Target, a bacterial RidA family protein: MAIEKQVVRYGPMEQFIPEGVRSGDLLTLSGQVSLDASGAVVGEDDIAAQVVQAYKNVKEVLSHFDATMDNIVDEMWLVTDISNVMASMGTVWPLRAEAYGVANPDVSQTLVQVGGLAMPGLMIEVKCIARV

Starting binder, a 67-residue minibinder: HVDYEEELARAKRFARRFYEYNREQIRENMEGEEAEEALEFAEEEYEKALEAYEKLFERLEREERQQ

Modelled complex:
Amino acid sequence: MAIEKQVVRYGPMEQFIPEGVRSGDLLTLSGQVSLDASGAVVGEDDIAAQVVQAYKNVKEVLSHFDATMDNIVDEMWLVTDISNVMASMGTVWPLRAEAYGVANPDVSQTLVQVGGLAMPGLMIEVKCIARV
Amino acid sequence: HVDYEEELARAKRFARRFYEYNREQIRENMEGEEAEEALEFAEEEYEKALEAYEKLFERLEREERQQ
């Protein structure tokens, strides 16, 4: 029997990839990067601005499922320069907490360096899994 | 039933641990003027984290009182 899916599509990649897919209690989000609604990179060479924009985009996907950051149980940070991210943790980790609205989010976490992201100038992609 | 004082303290302990980690990595892997600049940056990042958590907790505590 095929699994039923609720699919949300919008933005620059809507013809190819849904932004979110819900099946029962499981909601998975496509990785979110620092692109605004027009598809332009926000904050080139600015990891803090990119973290803020990426979580803004995560919240947007969640809103289409009537979900919030409280529903996130797992996140992955896919970064292009892990040394830069580690050095900048004093800036970006509190911004992450601000996105979740709690000082110490109870979310499992992976941080990993990748060879590149989909567009020049992107420094981070945030991949999330939620339960709804 | 959120203990904001304890949650703030926990966030600040994390910030300190991360600062200590960065200092250790700099000392193990860098030398000279480059190391000195990296150590200064790490201290600045730590101070920013402390201030950011203070502001975040003030906002969260205020928002809870307004509910």
């Amino acid at each position: 029997m095929a699994i039923e899916k609720q699919v949300v599509r919008y933005g620059p990649m809507e013809q190819f990839i849904p932004e979110g897919v819900r099946s029962g209690d499981l909601l998975t989000l496509s990785g979110q990067v620092s692109l605004d609604a027009s598809g332009a990179v926000v904050g080139e060479d600015d990891i803090a601005a990119q973290v803020v924009q990426a979580y803004k985009n995560v919240k947007e996907v969640l809103s289409h499922f009537d979900a919030t950051m409280d529903n996130i149980v797992d996140e992955m940070w896919l970064v292009t320069d892990i040394s830069n991210v580690m050095a900048s943790m004093g800036t970006v980790w509190p911004l992450r907490a601000e996105a979740y609205g709690v000082a110490n989010p109870d979310v499992s976490q992976t941080l990993v360096q990748v060879g590149g992201l989909a567009m020049p100038g992107l420094m981070i992609e945030v991949k999330c899994i939620a339960r709804v | 039933h959120v203990d904001y004082e304890e949650e703030l303290a926990r966030a600040k302990r994390f910030a300190r641990r991360f600062y200590e980690y960065n200092r250790e990595q700099i000392r193990e892997n860098m030398e000279g003027e480059e190391a000195e600049e990296a150590l200064e940056f790490a201290e600045e990042e730590y101070e920013k984290a402390l201030e950011a958590y203070e502001k975040l907790f003030e906002r969260l505590e205020r928002e809870e009182r307004q509910q």

The site on the target comprises the helical residues Met86 to Thr91, Trp93, Pro94, Ala97 and Glu98, and the loop residues Gly101 to Asn104. The binder meets it with helices 1 and 2. All structures here are computed, and the effect of each substitution is inferred from those predictions rather than measured. Each mutant is made from, and compared with, the best design so far, called the template.

Problem. Is L60T, late in the binder's helix 2, a help, a hindrance or neither for binding?

Solution. A hindrance, the prediction says. Leu60 rests against the target's Gly101, which the shorter, more polar threonine only grazes. Nearby, the binder's Tyr53 gains contact with target Ala103 and its Leu56 with target Val102, while its Phe57 loses Ala103. Threonine may be too short to cover the loop, and it also suits a helix less well. Leu60 stays.

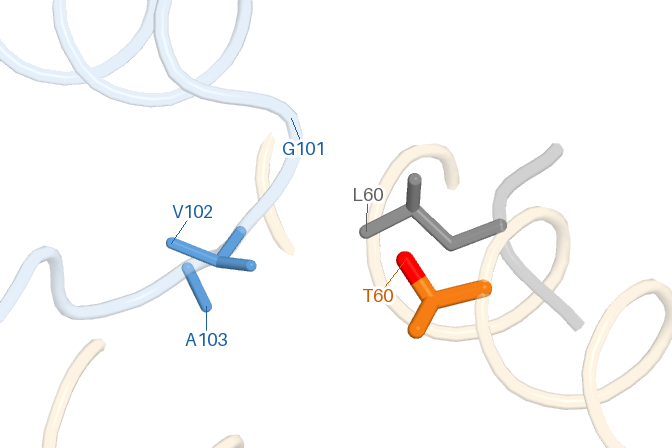
L60T beside target Gly101, Val102 and Ala103, with the old side chain gray, the new one orange and the target's residues blue. Only one of the repeated predictions is pictured each time, with dashes for its possible hydrogen bonds; the description keeps to bonds found in a majority of the models.

Problem. Does K48E, in the middle of helix 2, reduce the binder's affinity for the target?

Solution. Yes, it reduces the predicted affinity. Lys48 hydrogen-bonds to the target's Thr91, whereas the glutamate mutant cannot be placed on the target with confidence, so its contacts are unknown. The charge reversal may be responsible, since it puts another acid one turn from the binder's own Glu45. Lys48 is kept.

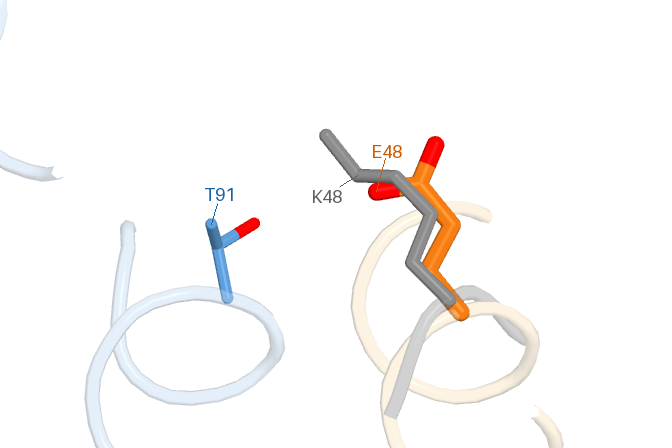
K48E and target Thr91.

Problem. Does F57V, in helix 2, strengthen or weaken the complex?

Solution. It greatly strengthens the modelled complex. Phe57 lies against the target's Ala103, and valine only just reaches that residue, but the binder's Leu60 now gains contact with target Val102. One reading is that the bulky ring kept the helix from settling against the loop. This mutant becomes the template.

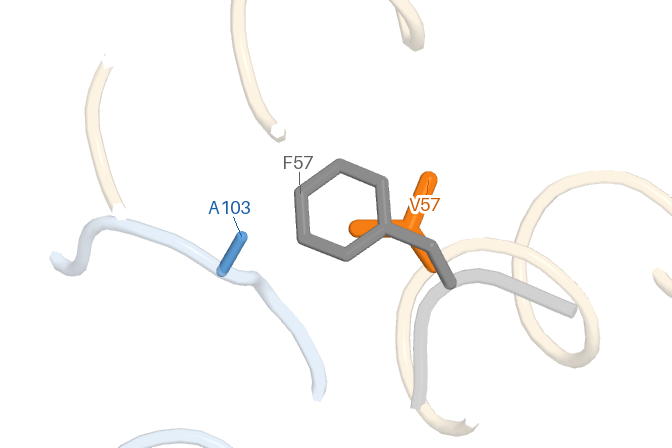
F57V and target Ala103.

Problem. What is your verdict on Y53F, in helix 2: help, hindrance or neither?

Solution. Neither, as computed. Tyr53 sits on the target's Pro94. Phenylalanine keeps that contact and adds target Trp93, Ala97 and Ala103. The hydroxyl seems dispensable on this nonpolar patch, yet the wider contact brings no clear gain. The template keeps Tyr53.

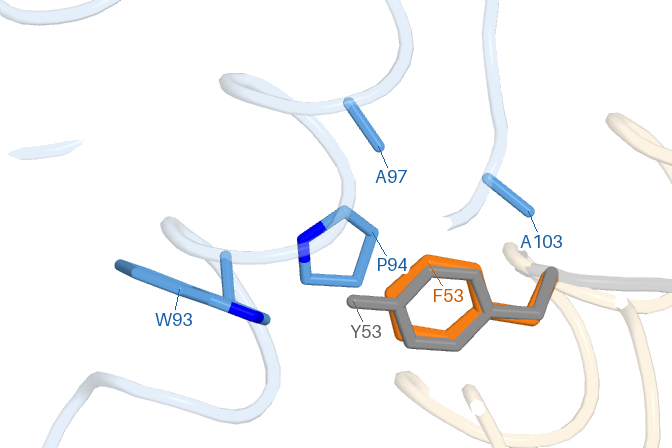
Y53F among target Trp93, Pro94, Ala97 and Ala103.

Problem. Does M30L, in the loop between the binder's helices, lower affinity?

Solution. No, predicted affinity stays about where it is. Neither methionine nor leucine makes lasting contact with the target, so this exchange of similar nonpolar side chains has little to act on. Met30 remains.

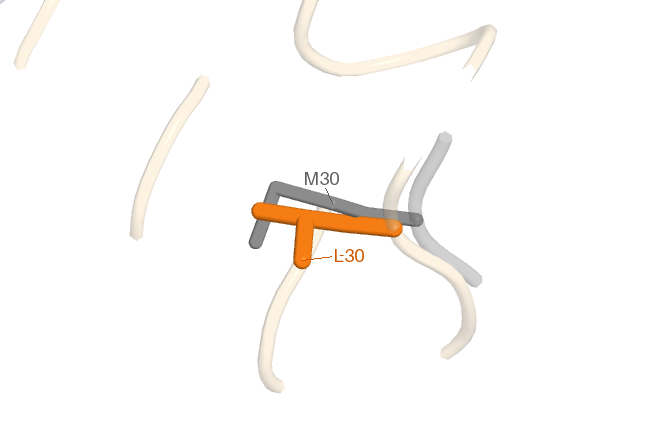
M30L, with no target residue close enough to draw.

Problem. Is the complex stronger or weaker with E45R, in helix 2?

Solution. It is predicted to be much weaker. Glu45 hydrogen-bonds to both the backbone and the side chain of the target's Thr91. Arginine instead bonds to the backbone of target Ala87 and leans on Ser88. The binder's Phe41 loses target Ala87, while the backbone of its Ala11 gains a hydrogen bond to target Asn104. A carboxylate can accept hydrogen bonds from a backbone NH and a hydroxyl together, which arginine, a donor, probably cannot imitate. Glu45 is retained.

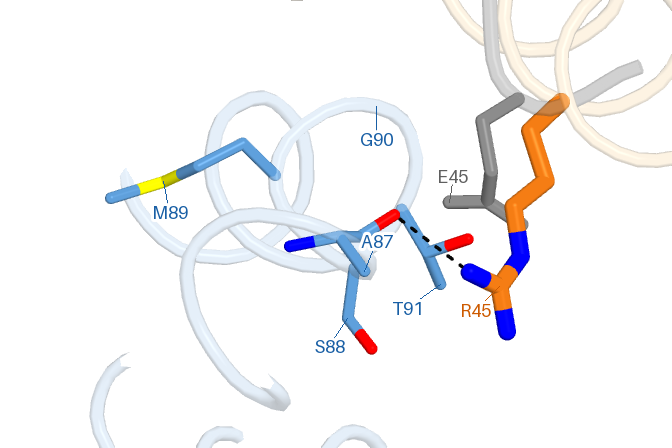
E45R beside the target stretch from Ala87 to Thr91.

Problem. Does L60M, in helix 2, help binding, hinder it or do neither?

Solution. Neither, really, by the prediction. Leu60 covers the target's Gly101 and Val102, and methionine shifts to Val102 and Ala103. The binder's Tyr53 and Leu56 also pick up target Ala103. A flexible nonpolar chain of similar bulk apparently serves as well as leucine, and the template is unchanged.

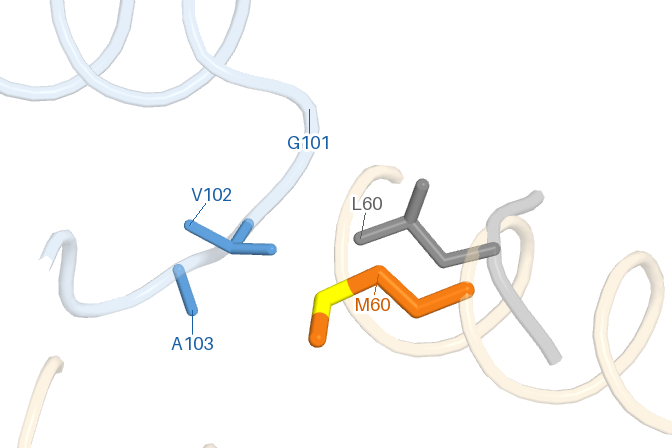
L60M with target Gly101, Val102 and Ala103.

Problem. Does Y4F, near the start of helix 1, cost the binder affinity?

Solution. No, the computed affinity hardly moves. Neither ring stays in touch with the target, so removing the hydroxyl takes nothing evident from the interface. Tyr4 stays.

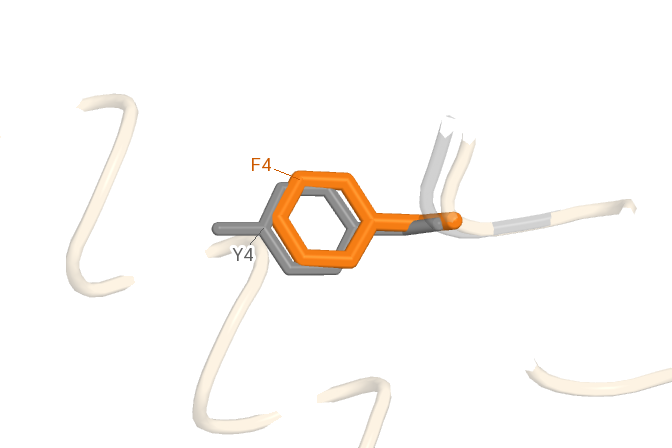
Y4F, with no target residue near enough to be shown.

Problem. Does E7Q, in helix 1, tighten or loosen the complex?

Solution. It does neither in the model. Glu7 hydrogen-bonds to the target's Asn104 through its backbone and its side chain, and glutamine does the same. The pairing seems to depend on a polar group with the right reach, with no need for a negative charge. Glu7 is kept.

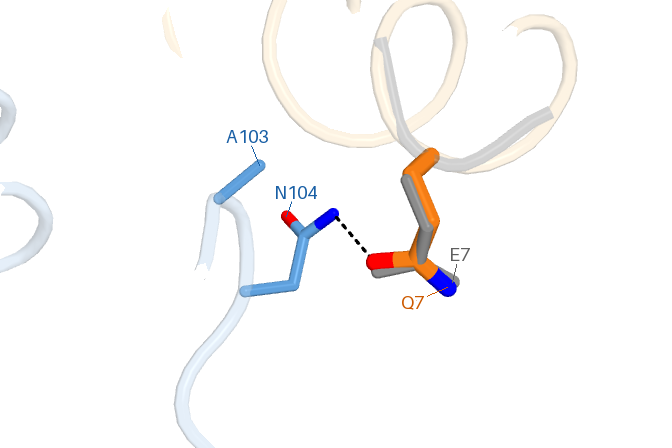
E7Q next to target Ala103 and Asn104.

Problem. How would you judge A49G, in helix 2: a help, a hindrance or neither?

Solution. Neither, on the computed evidence. The methyl group of Ala49 nestles against the target's Gly90. With glycine, the two backbones form a hydrogen bond there instead. That may offset the lost packing and glycine's poorer fit to a helix. The template retains Ala49.

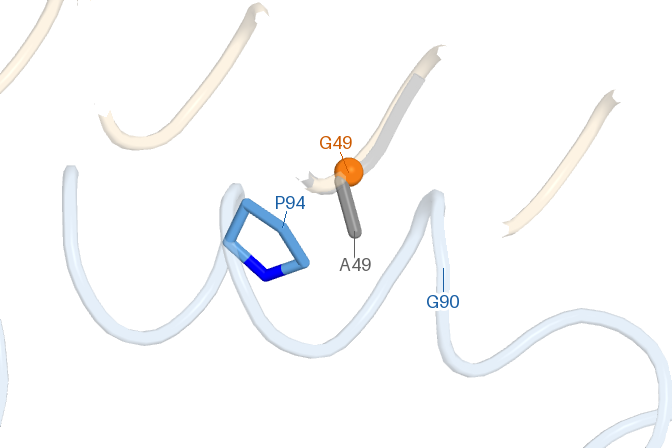
A49G with target Gly90 and Pro94.

Problem. Does L56H, in helix 2, reduce affinity for the target?

Solution. Yes, predicted affinity falls sharply. Leu56 lies across the target's Ala97 and Glu98, and with histidine no reliable arrangement of the complex emerges. Leucine probably shields the alanine methyl and the nonpolar stem of the glutamate, a job for which a polar ring is poorly suited. Leu56 remains.

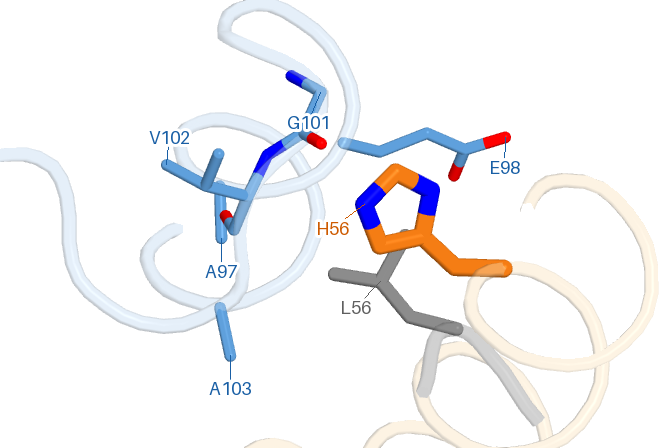
L56H near target Ala97, Glu98 and Gly101 to Ala103.

Problem. Does E45M, in helix 2, strengthen or weaken the complex?

Solution. It weakens the modelled complex greatly. Methionine rests on the target's Gly90 and Thr91 but makes none of glutamate's hydrogen bonds to Thr91, and the binder's Phe41 again loses target Ala87. Nonpolar contact appears a poor exchange when it leaves the threonine's polar groups without their partner. Glu45 stays.

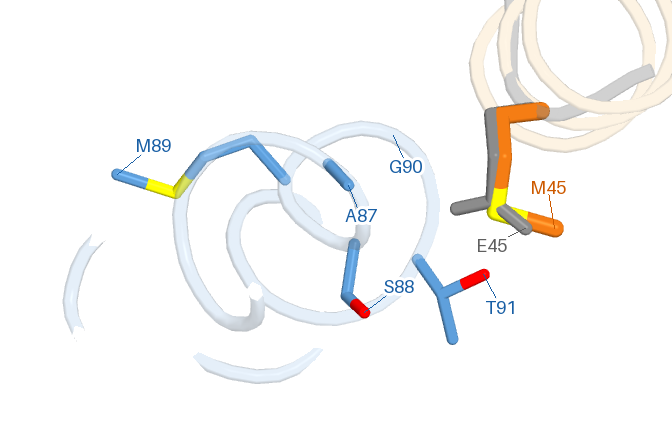
E45M beside target residues Ala87 to Thr91.

Problem. Is K48Q, in helix 2, good for binding, bad for it or neither?

Solution. Neither, according to the prediction. Glutamine gives up lysine's hydrogen bond to the target's Thr91 and only brushes Gly90 and Thr91. That bond and the positive charge therefore look optional, which suggests that K48E suffers from the negative charge it adds. The template keeps Lys48.

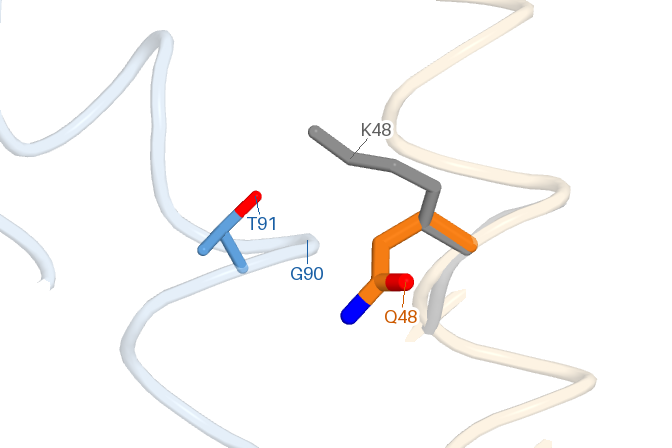
K48Q with target Gly90 and Thr91.

Problem. Does L60Y, in helix 2, lower the binder's affinity?

Solution. Yes, the expected affinity drops a long way. Tyrosine contacts the target's Gly101 and Val102 just as leucine does, so the contacts alone do not explain the drop. With threonine also unfavorable and methionine tolerated, the position may need a medium-sized nonpolar chain that adapts to the loop better than a rigid ring can. Leu60 is retained.

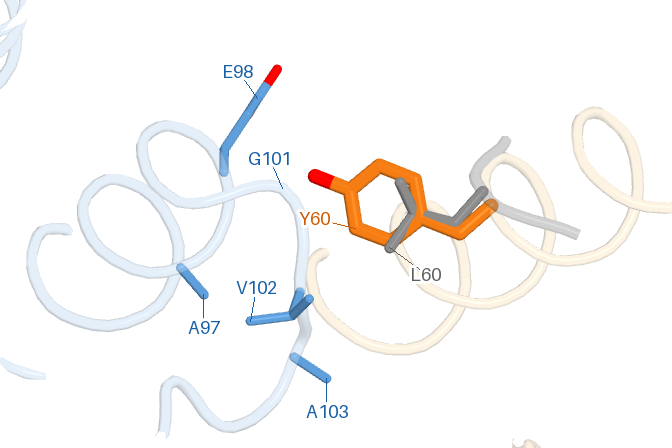
L60Y near target Ala97, Glu98 and Gly101 to Ala103.

Problem. Does F18I, in helix 1, make the complex stronger or weaker?

Solution. Stronger, in the prediction. Phe18 touches the target's Met86 and Met89. Isoleucine keeps only Met89, which the binder's Phe14 now reaches as well. The smaller side chain may leave room for this nonpolar cluster to fit together more snugly. This mutant, carrying Val57 and Ile18, becomes the template.

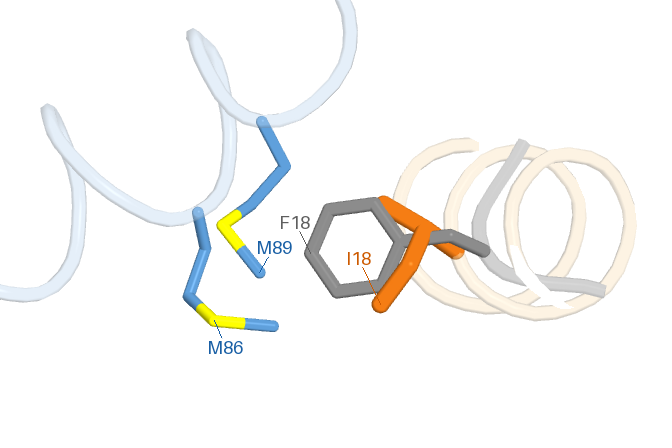
F18I with target Met86 and Met89.

Problem. On the template with Ile18, is E45M a help, a hindrance or neither?

Solution. It is predicted to be a severe hindrance here too. The hydrogen bonds from Glu45 to the target's Thr91 vanish, methionine now settles on target Ser88, and the binder's Phe14 loses target Met89. Methionine sits differently in the two templates and fares badly in both, which points to the missing hydrogen bonds as the common cause. Glu45 remains.

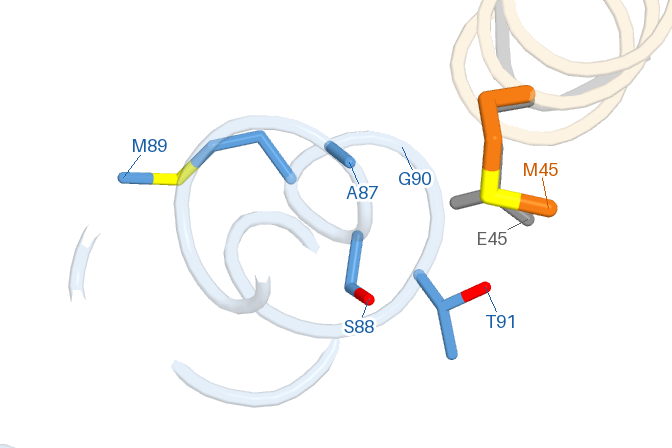
E45M and the target segment from Ala87 to Thr91.

Problem. Does L56Q, in helix 2, reduce affinity?

Solution. Yes, it cuts the predicted affinity heavily. In place of leucine's fit against the target's Ala97 and Glu98, the model finds no dependable placement for the binder. Glutamine is flexible and close to leucine in size, so polarity is the likeliest fault it shares with histidine. Leu56 is kept.

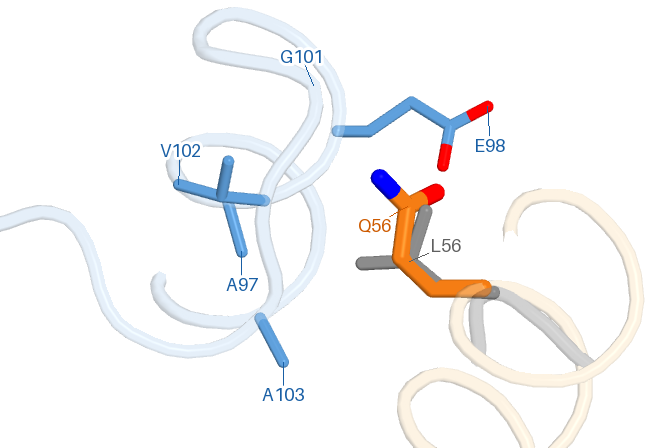
L56Q laid onto the template's pose, near target Ala97, Glu98 and Gly101 to Ala103.

Problem. Does A11N, in helix 1, strengthen or weaken the complex?

Solution. It does neither, as modelled. Ala11 only skims the target's Ala103 and Asn104, while asparagine hydrogen-bonds to the backbone of Ala103 and to Asn104. The binder's Leu60 gains target Ala103, and its Phe14 loses target Met89. The new bonds may do little more than replace bonds to water. The template keeps Ala11.

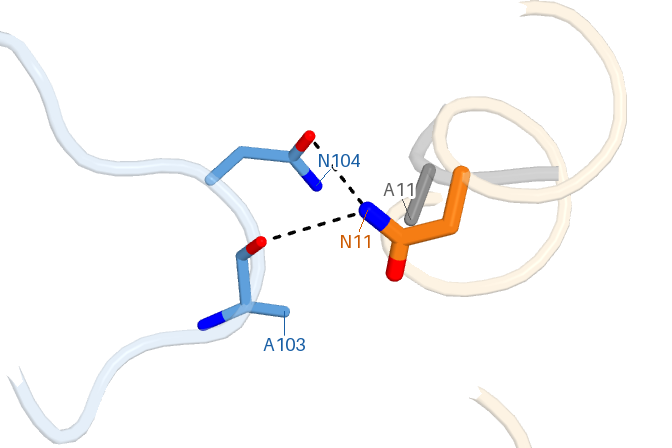
A11N with target Ala103 and Asn104.

Problem. What is your verdict on E45K, in helix 2: help, hindrance or neither?

Solution. A major hindrance, by the prediction. Lysine still hydrogen-bonds to the target's Thr91 but lacks glutamate's bond to that residue's backbone, and the binder's Phe14 loses target Met89. Arginine, methionine and lysine all forfeit the backbone bond, so an acceptor for it is probably what this position needs. Glu45 stays.

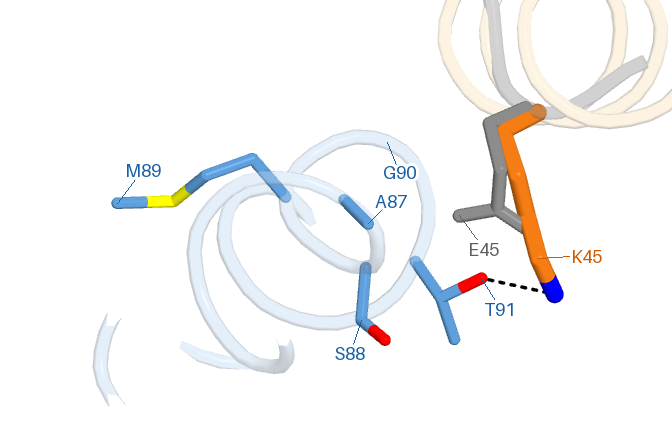
E45K beside target Ala87 through Thr91.

The best design carries F57V and F18I, and is predicted to bind far better than the starting binder, with a confidently modelled interface.

Final binder: HVDYEEELARAKRFARRIYEYNREQIRENMEGEEAEEALEFAEEEYEKALEAYEKLVERLEREERQQ

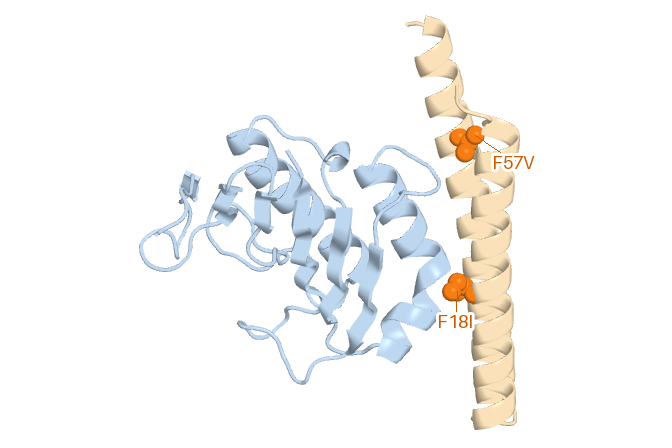
The whole final complex, with the target pale blue, the binder pale orange and the side chains that differ from the start as orange spheres.

Against this target, the predictions most clearly favor glutamate at binder position 45, bonded to the backbone and side chain of target Thr91, and leucine at 56, lying over target Ala97 and Glu98. At position 60, facing the target loop around Val102, they favor leucine or methionine. They also prefer compact, branched nonpolar side chains to phenylalanine at 57, near target Ala103, and at 18, against target Met89.

Other positions allow some choice. Tyrosine or phenylalanine serves at 53 over target Pro94, alanine or glycine at 49 against Gly90, glutamate or glutamine at 7 beside Asn104, and lysine or glutamine at 48 near Thr91. The final model also sets the binder's Phe14 on target Met89 and Trp93, Tyr21 and Asn22 on Met86, Phe41 on Ala87, Ala52 on Pro94 and Arg10 on Asn104, with a salt bridge from Arg59 to target Glu98. No mutant tests those binder residues directly.

The predictions argue against a basic or nonpolar replacement at 45, a polar one at 56, glutamate at 48, and threonine or tyrosine at 60. Extra contacts alone, as at 53 and 11, bring no computed gain. What they favor is an intact polar anchor on target Thr91, flanked by nonpolar side chains no bulkier than the surface allows.